Fitting a Helical Minibinder to a DUF4313 Domain-Containing Protein

A surface that mixes acidic side chains with exposed nonpolar ones poses a double problem: a binder must cover the greasy groups without leaving nearby charges and backbone amides stripped of water and unpaired. The site considered here, on the strands and loops of a DUF4313 domain-containing protein from Bacteroidales, was such a surface. All structures and binding effects described below were computed, not measured.

Target sequence: MNTQLAIIRSKGKEHICYREEECFVDVSYPMVTFTKGEDDFEIVKCDHPSMEETFLYQESRLSIVIEMYHNGWPALSLKDPVTHEIYTVLTVNLEDKAAFSLPDRAFVDINNNPDAMEFLLSNKLAEDTGYRRQSGWVSYPMVTLNLPTFYRLDPHAFSAILNIR

Starting minibinder, 77 residues: QRRLRKLRVALKYALRILQQFARQNGDMTEDEVAKIYQKLSQRGSEASLDILYRIMYLARNQDPEELTALLRSIAEQ

Predicted structure:
Amino acid sequence: MNTQLAIIRSKGKEHICYREEECFVDVSYPMVTFTKGEDDFEIVKCDHPSMEETFLYQESRLSIVIEMYHNGWPALSLKDPVTHEIYTVLTVNLEDKAAFSLPDRAFVDINNNPDAMEFLLSNKLAEDTGYRRQSGWVSYPMVTLNLPTFYRLDPHAFSAILNIR
Amino acid sequence: QRRLRKLRVALKYALRILQQFARQNGDMTEDEVAKIYQKLSQRGSEASLDILYRIMYLARNQDPEELTALLRSIAEQ
Repeated sequence: MNTQLAIIRSKGKEHICYREEECFVDVSYPMVTFTKGEDDFEIVKCDHPSMEETFLYQESRLSIVIEMYHNGWPALSLKDPVTHEIYTVLTVNLEDKAAFSLPDRAFVDINNNPDAMEFLLSNKLAEDTGYRRQSGWVSYPMVTLNLPTFYRLDPHAFSAILNIR
Repeated sequence: QRRLRKLRVALKYALRILQQFARQNGDMTEDEVAKIYQKLSQRGSEASLDILYRIMYLARNQDPEELTALLRSIAEQ
């Protein structure tokens, strides 16, 4: 897959962007572009990916994994960094027409993971959109994922996920 | 023109989002999405960018009924 990604910093904010010949295109807002010689921005250097970074969840140090459901929604899991066994799946795939996938949006499985929202927000992995979707007896929150963080965690795997879409 | 190049790049990636919307929303076909792409490509850059901003606003606020209505209005112009 030939689409390359970059982290762009502009006005104190980071954007994960597709790299084009003369510009960068925000993956979440494709009308937002950064053009060399026209816009004020910098390309953030990611010399040392944080692939070994772990997070404390329910008293365990776990690695976070980002993948994609078959319908295009991001999928987040926590795994044991030594055994590679899945500890839990933080997201839920709500296959309803009333919502559609965006590269930075996911529903959080608070039904199986009561601590998941606090975990994601306190580690700055996501922000709460305020949107909720009822499925069965549960009102599932939607979050916006901090895509630059996931890119830093594993740039190759993250790039592969976006190029599949 | 600088604005036209920005529009063409934005539309390239916005088309992926619109195609995903059509697949997830049975009320719209991929042929209808292709018509919208064609019409936005043929308009002036300012008008098409304003419409793209509105499309993305509705998409990110999870308003599929209003988004579908907007997309069909564009296709019928």

Each variant was compared with the parent sequence, meaning the best design obtained up to that point.

Q20F was evaluated for its effect on binding, and the prediction was unfavorable. In the binder's first helix, Q20 had formed hydrogen bonds with target S101 and the backbone of N71. Phenylalanine, which cannot make these bonds, lay instead against target W73, I164 and R165. The new contact apparently did not repay the loss.

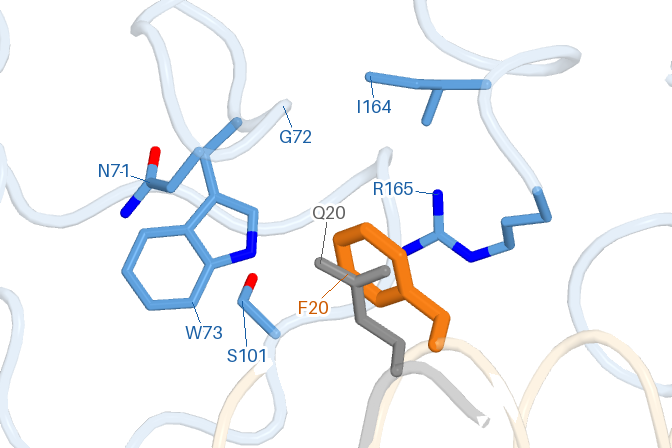
Q20F beside target N71, W73, S101, I164 and R165, with the old side chain gray, the new one orange and target residues blue. Throughout, dashed lines are the polar contacts of just the one model drawn; some don't hold up in repeat predictions, and the text doesn't count them.

The combination V9L+R16K+L52Q+L67I was modeled next, and it appeared to impair binding. Leucine at position 9 kept valine's contact with target E20 but lost C23 and V25, while I67 only grazed target F100, on which L67 had rested. Q52 gained contact with target M31, and position 16 stayed peripheral. Poorer nonpolar packing was a plausible cause, although no replacement was tested alone.

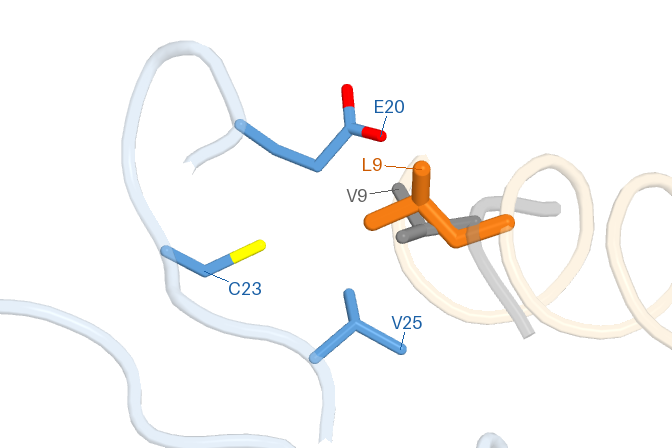
V9L with target E20, C23 and V25.

For A14V, the predicted result was an improvement. Alanine in the first helix had brushed target P30, whereas valine made no consistent target contact, so direct contacts did not explain the gain. Among the changes elsewhere, binder R5 acquired a salt bridge to target E38, suggesting an indirect adjustment of the helix. A14V entered the parent sequence.

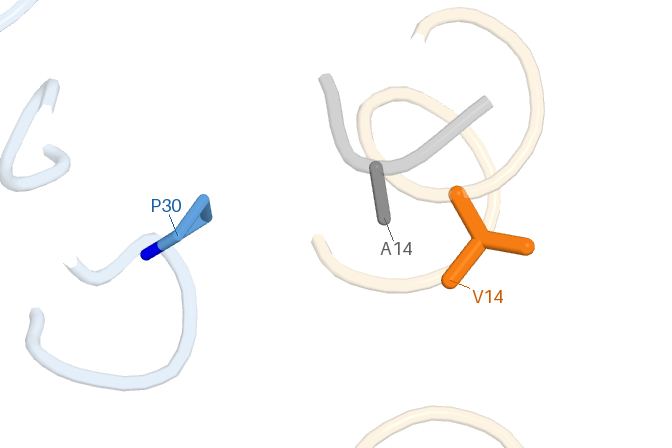
A14V with target P30.

R16D was computed to be a large regression from this new parent sequence. Arginine had only skimmed target Y18 and R165, and aspartate touched target M1 instead. Along the same helix, V9 lost contact with target V25, and both Q20 and Q24 lost hydrogen bonding. A negative charge may have been poorly tolerated on a helix facing acidic residues.

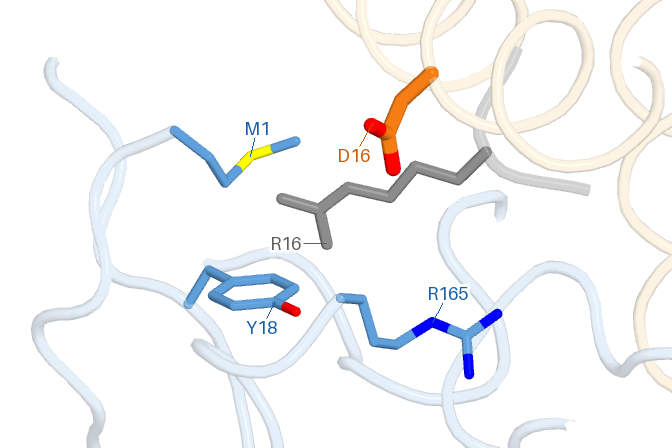
R16D with target M1, Y18 and R165.

Compared with the parent sequence, the binder carrying M56Y showed a loss of predicted affinity. Both side chains reached from the third helix to target P30 and M31, but in the variant, binder Q24 and Q62 lost their hydrogen bonds to the backbone of target S101 and F100, respectively. The rigid ring perhaps disturbed a fit that flexible methionine had allowed.

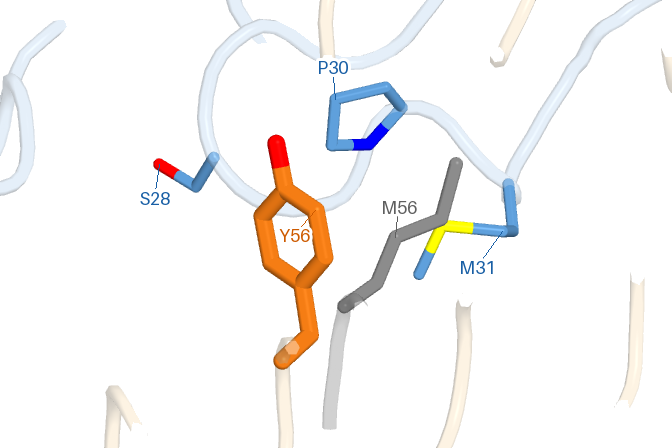
M56Y with target S28, P30 and M31.

When R5S+V9M+Q20L+Q62F was modeled, the complex was severely destabilized. No reliable binding arrangement emerged, so the new contacts were unknown. In the parent sequence, R5 had paired with target E22 and E38, V9 had touched V25, and Q20 and loop residue Q62 had hydrogen-bonded to target S101 and the F100 backbone, respectively. Removing so much polar chemistry at once probably contributed.

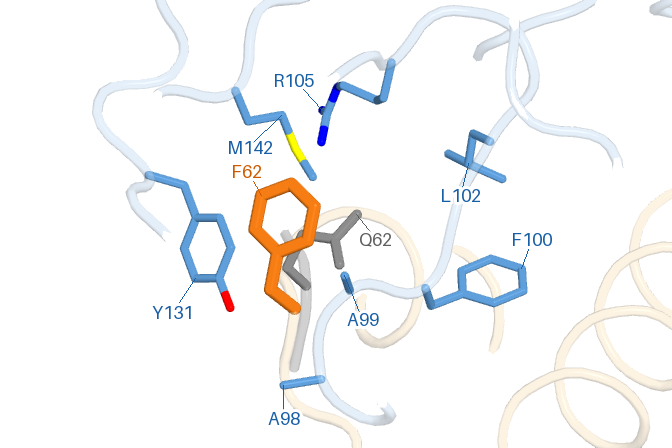
Q62F with target A99, F100, Y131 and M142.

V9I was evaluated, and its predicted effect was about neutral. Isoleucine preserved the contact with target V25 and added C23. Like valine, it branches at the beta carbon, which may explain why it was tolerated. The parent sequence kept valine.

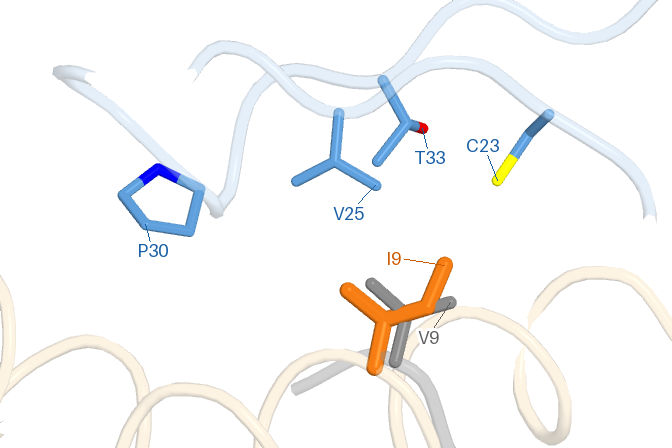
V9I with target C23, V25, P30 and T33.

The next replacement modeled was R5N, which appeared to weaken binding. Arginine had extended from the first helix to touch target T35 and form salt bridges with E22 and E38. The shorter, uncharged asparagine managed only a hydrogen bond to E22, presumably a poor substitute for charge pairing.

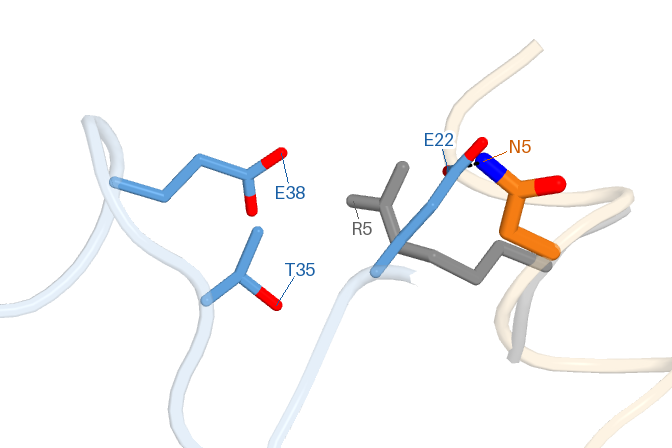
R5N with target E22, T35 and E38.

For Y13F, the prediction was a major setback, and the binder could no longer be placed with confidence. The tyrosine, in the first helix, had nestled among target Y18, E20, V25 and P30 while hydrogen-bonding to E20. Because phenylalanine lacks only the hydroxyl, the result pointed to that bond as an anchor.

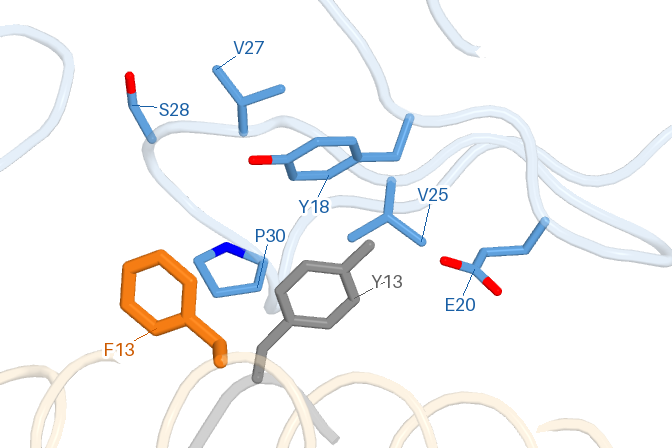
Y13F with target Y18, E20, V25 and P30.

K6I was predicted to fall far below the parent sequence. Isoleucine pressed against target T33, which lysine had scarcely reached, but the binder shifted position. Binder R2 lost its packing against target E38, and R5 exchanged its salt bridge with E38 for one with E21. A closer local contact seemed to have come at the expense of the wider fit.

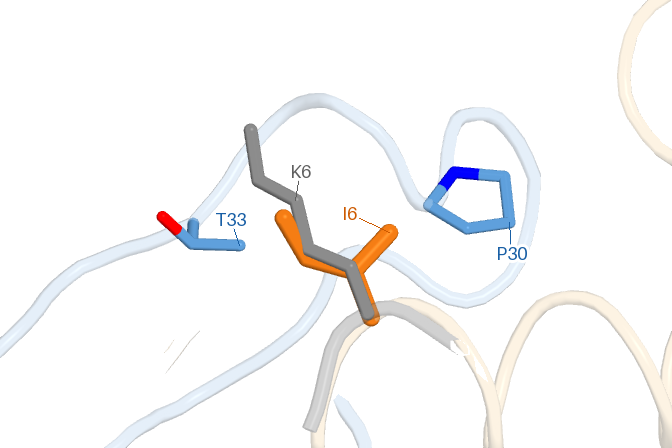
K6I with target P30 and T33, the earlier binder superimposed on the new pose.

Relative to the parent sequence, K12A+F21L+A59Y+R60E showed a large loss of predicted affinity, with no dependable arrangement of the complex. The replacements removed the positive charges that had paired binder K12 with target E20 and R60 with target D104. They also reshaped positions 21 and 59, both of which had touched target F100. Their individual effects could not be separated.

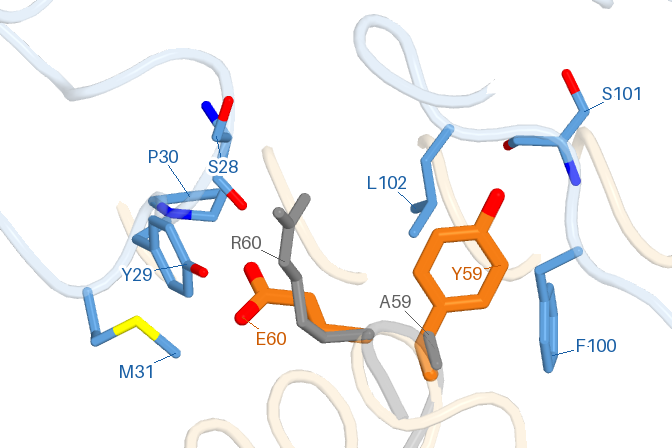
R60E and A59Y near target Y29, F100 and L102, the variant superimposed on the earlier design's pose.

When Q20M was modeled, the complex was destabilized. Methionine traded glutamine's hydrogen bond to target S101 for nonpolar contact with L102. Together with Q20F, this suggested that a polar side chain suited position 20 better, even when a hydrophobic one found something to lean on.

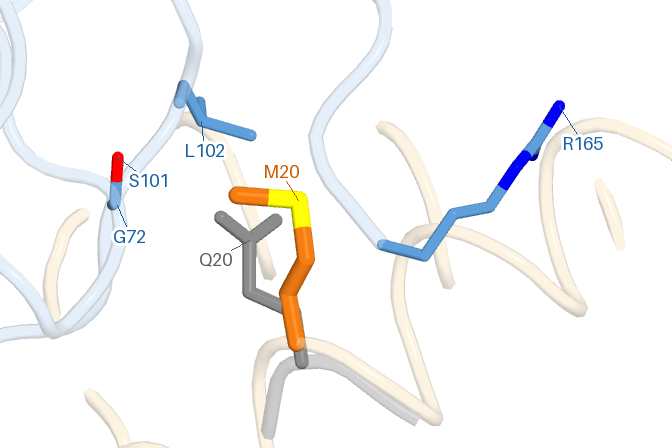
Q20M with target G72, S101, L102 and R165.

K12Y was evaluated, and the prediction was strongly unfavorable. Lysine in the first helix had lain along target E20 and formed a salt bridge with it, whereas the tyrosine variant had no trustworthy placement. Lost charge or added bulk could have been responsible. As with Y13F, altering a partner of target E20 proved costly.

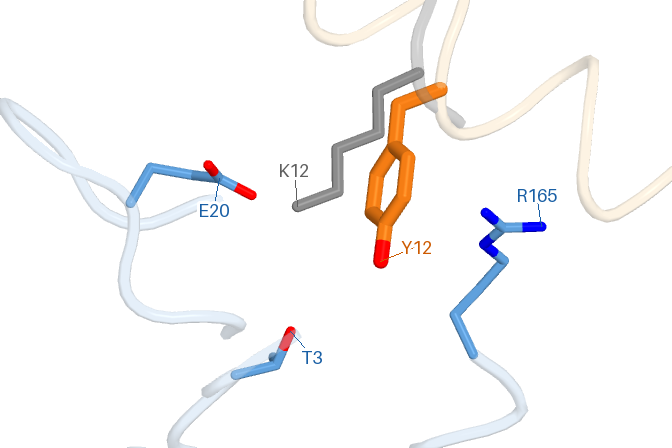
K12Y with target T3, E20 and R165.

A59M was then modeled, and it appeared to enhance binding. Alanine in the third helix had touched target F100, and the longer methionine reached L102 as well. Binder V9, V14 and P64 also gained contact with target C23, P30 and F100, respectively. Better nonpolar coverage seemingly outweighed hydrogen bonds lost by binder Q20 and Q24. A59M joined A14V in the parent sequence.

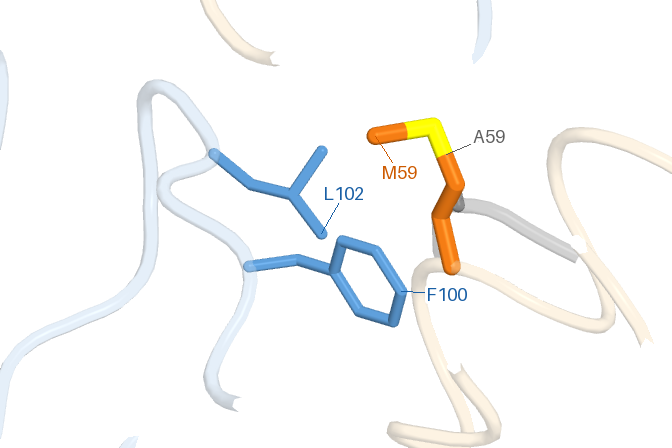
A59M with target F100 and L102.

For I17F+D27E+R60Y+P64V, the computed result was an improvement. In the first helix, F17 extended isoleucine's contact with target P30 to S28, L102 and P103. In the third, Y60 retained arginine's contacts with target S28, Y29, L102 and R105, replaced the salt bridge to D104 with a hydrogen bond, and removed a positive charge from beside R105. In the fourth, V64 touched target A98 as well as F100, while loop residue E27 stayed clear of the target. Broader packing and relief of repulsion were both plausible explanations, but neither was isolated. All four replacements were carried forward.

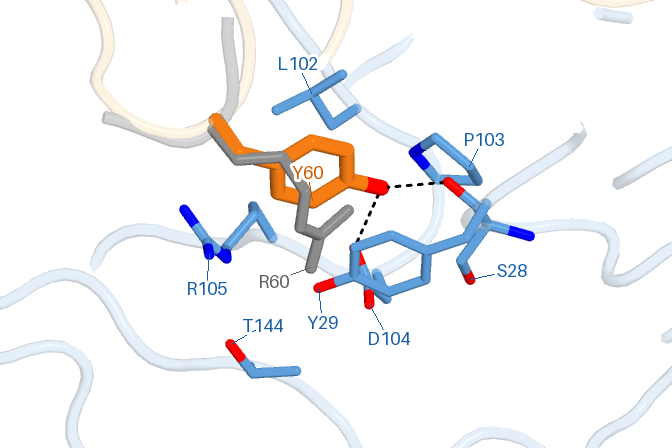
R60Y with target S28, Y29, L102, D104 and R105.

Q24E was predicted to bring essentially no change from the parent sequence. Glutamate at this first-helix position kept the hydrogen bonds to the side chain and backbone of target S101, lost the one to the N71 backbone, and settled against F100 and S101. These changes may have roughly cancelled, and glutamine was retained.

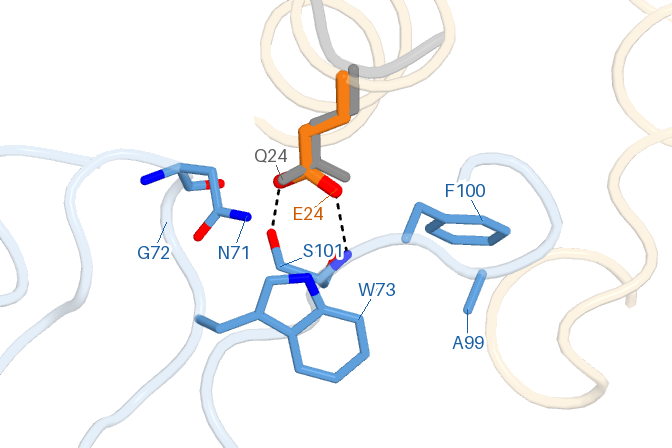
Q24E with target N71, F100 and S101.

The best design overall therefore carried A14V+I17F+D27E+A59M+R60Y+P64V. It was predicted to bind far better than the starting design, and its interface was modeled with confidence.

Final sequence: QRRLRKLRVALKYVLRFLQQFARQNGEMTEDEVAKIYQKLSQRGSEASLDILYRIMYLMYNQDVEELTALLRSIAEQ

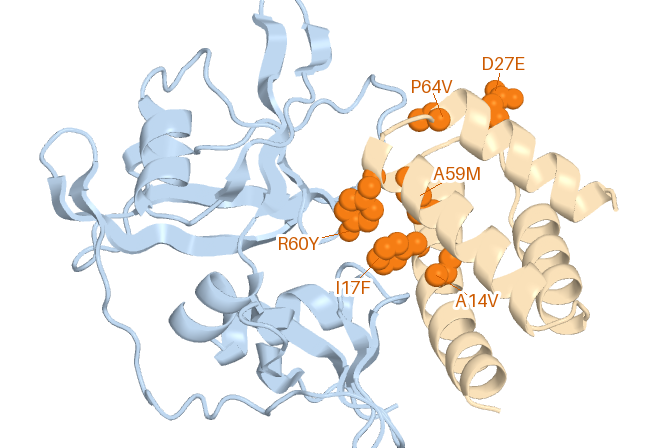
The final complex, with the target pale blue, the binder pale orange and side chains that differ from the start as orange spheres.

The predictions favored a binder whose first helix answered the target's acidic residues: positive side chains at positions 2 and 5 for target E22, E38 and D39, and lysine at 12 with tyrosine at 13 for E20. Nonpolar surface called for valine or isoleucine at binder position 9 against target C23 and V25, and was further covered by F17 and M56 at target P30 and by F21, M59, V64 and L67 around target F100. Hydrogen-bonding side chains at binder positions 20, 24 and 62 engaged the target's loops, and a neutral tyrosine at 60 fitted beside target D104 and R105, although F17, Y60 and V64 were supported only as part of a group. The changes to avoid were removing the hydroxyl at 13, giving up the charged residues at 5 or 12, making position 20 hydrophobic, and introducing aspartate at 16, isoleucine at 6 or tyrosine at 56.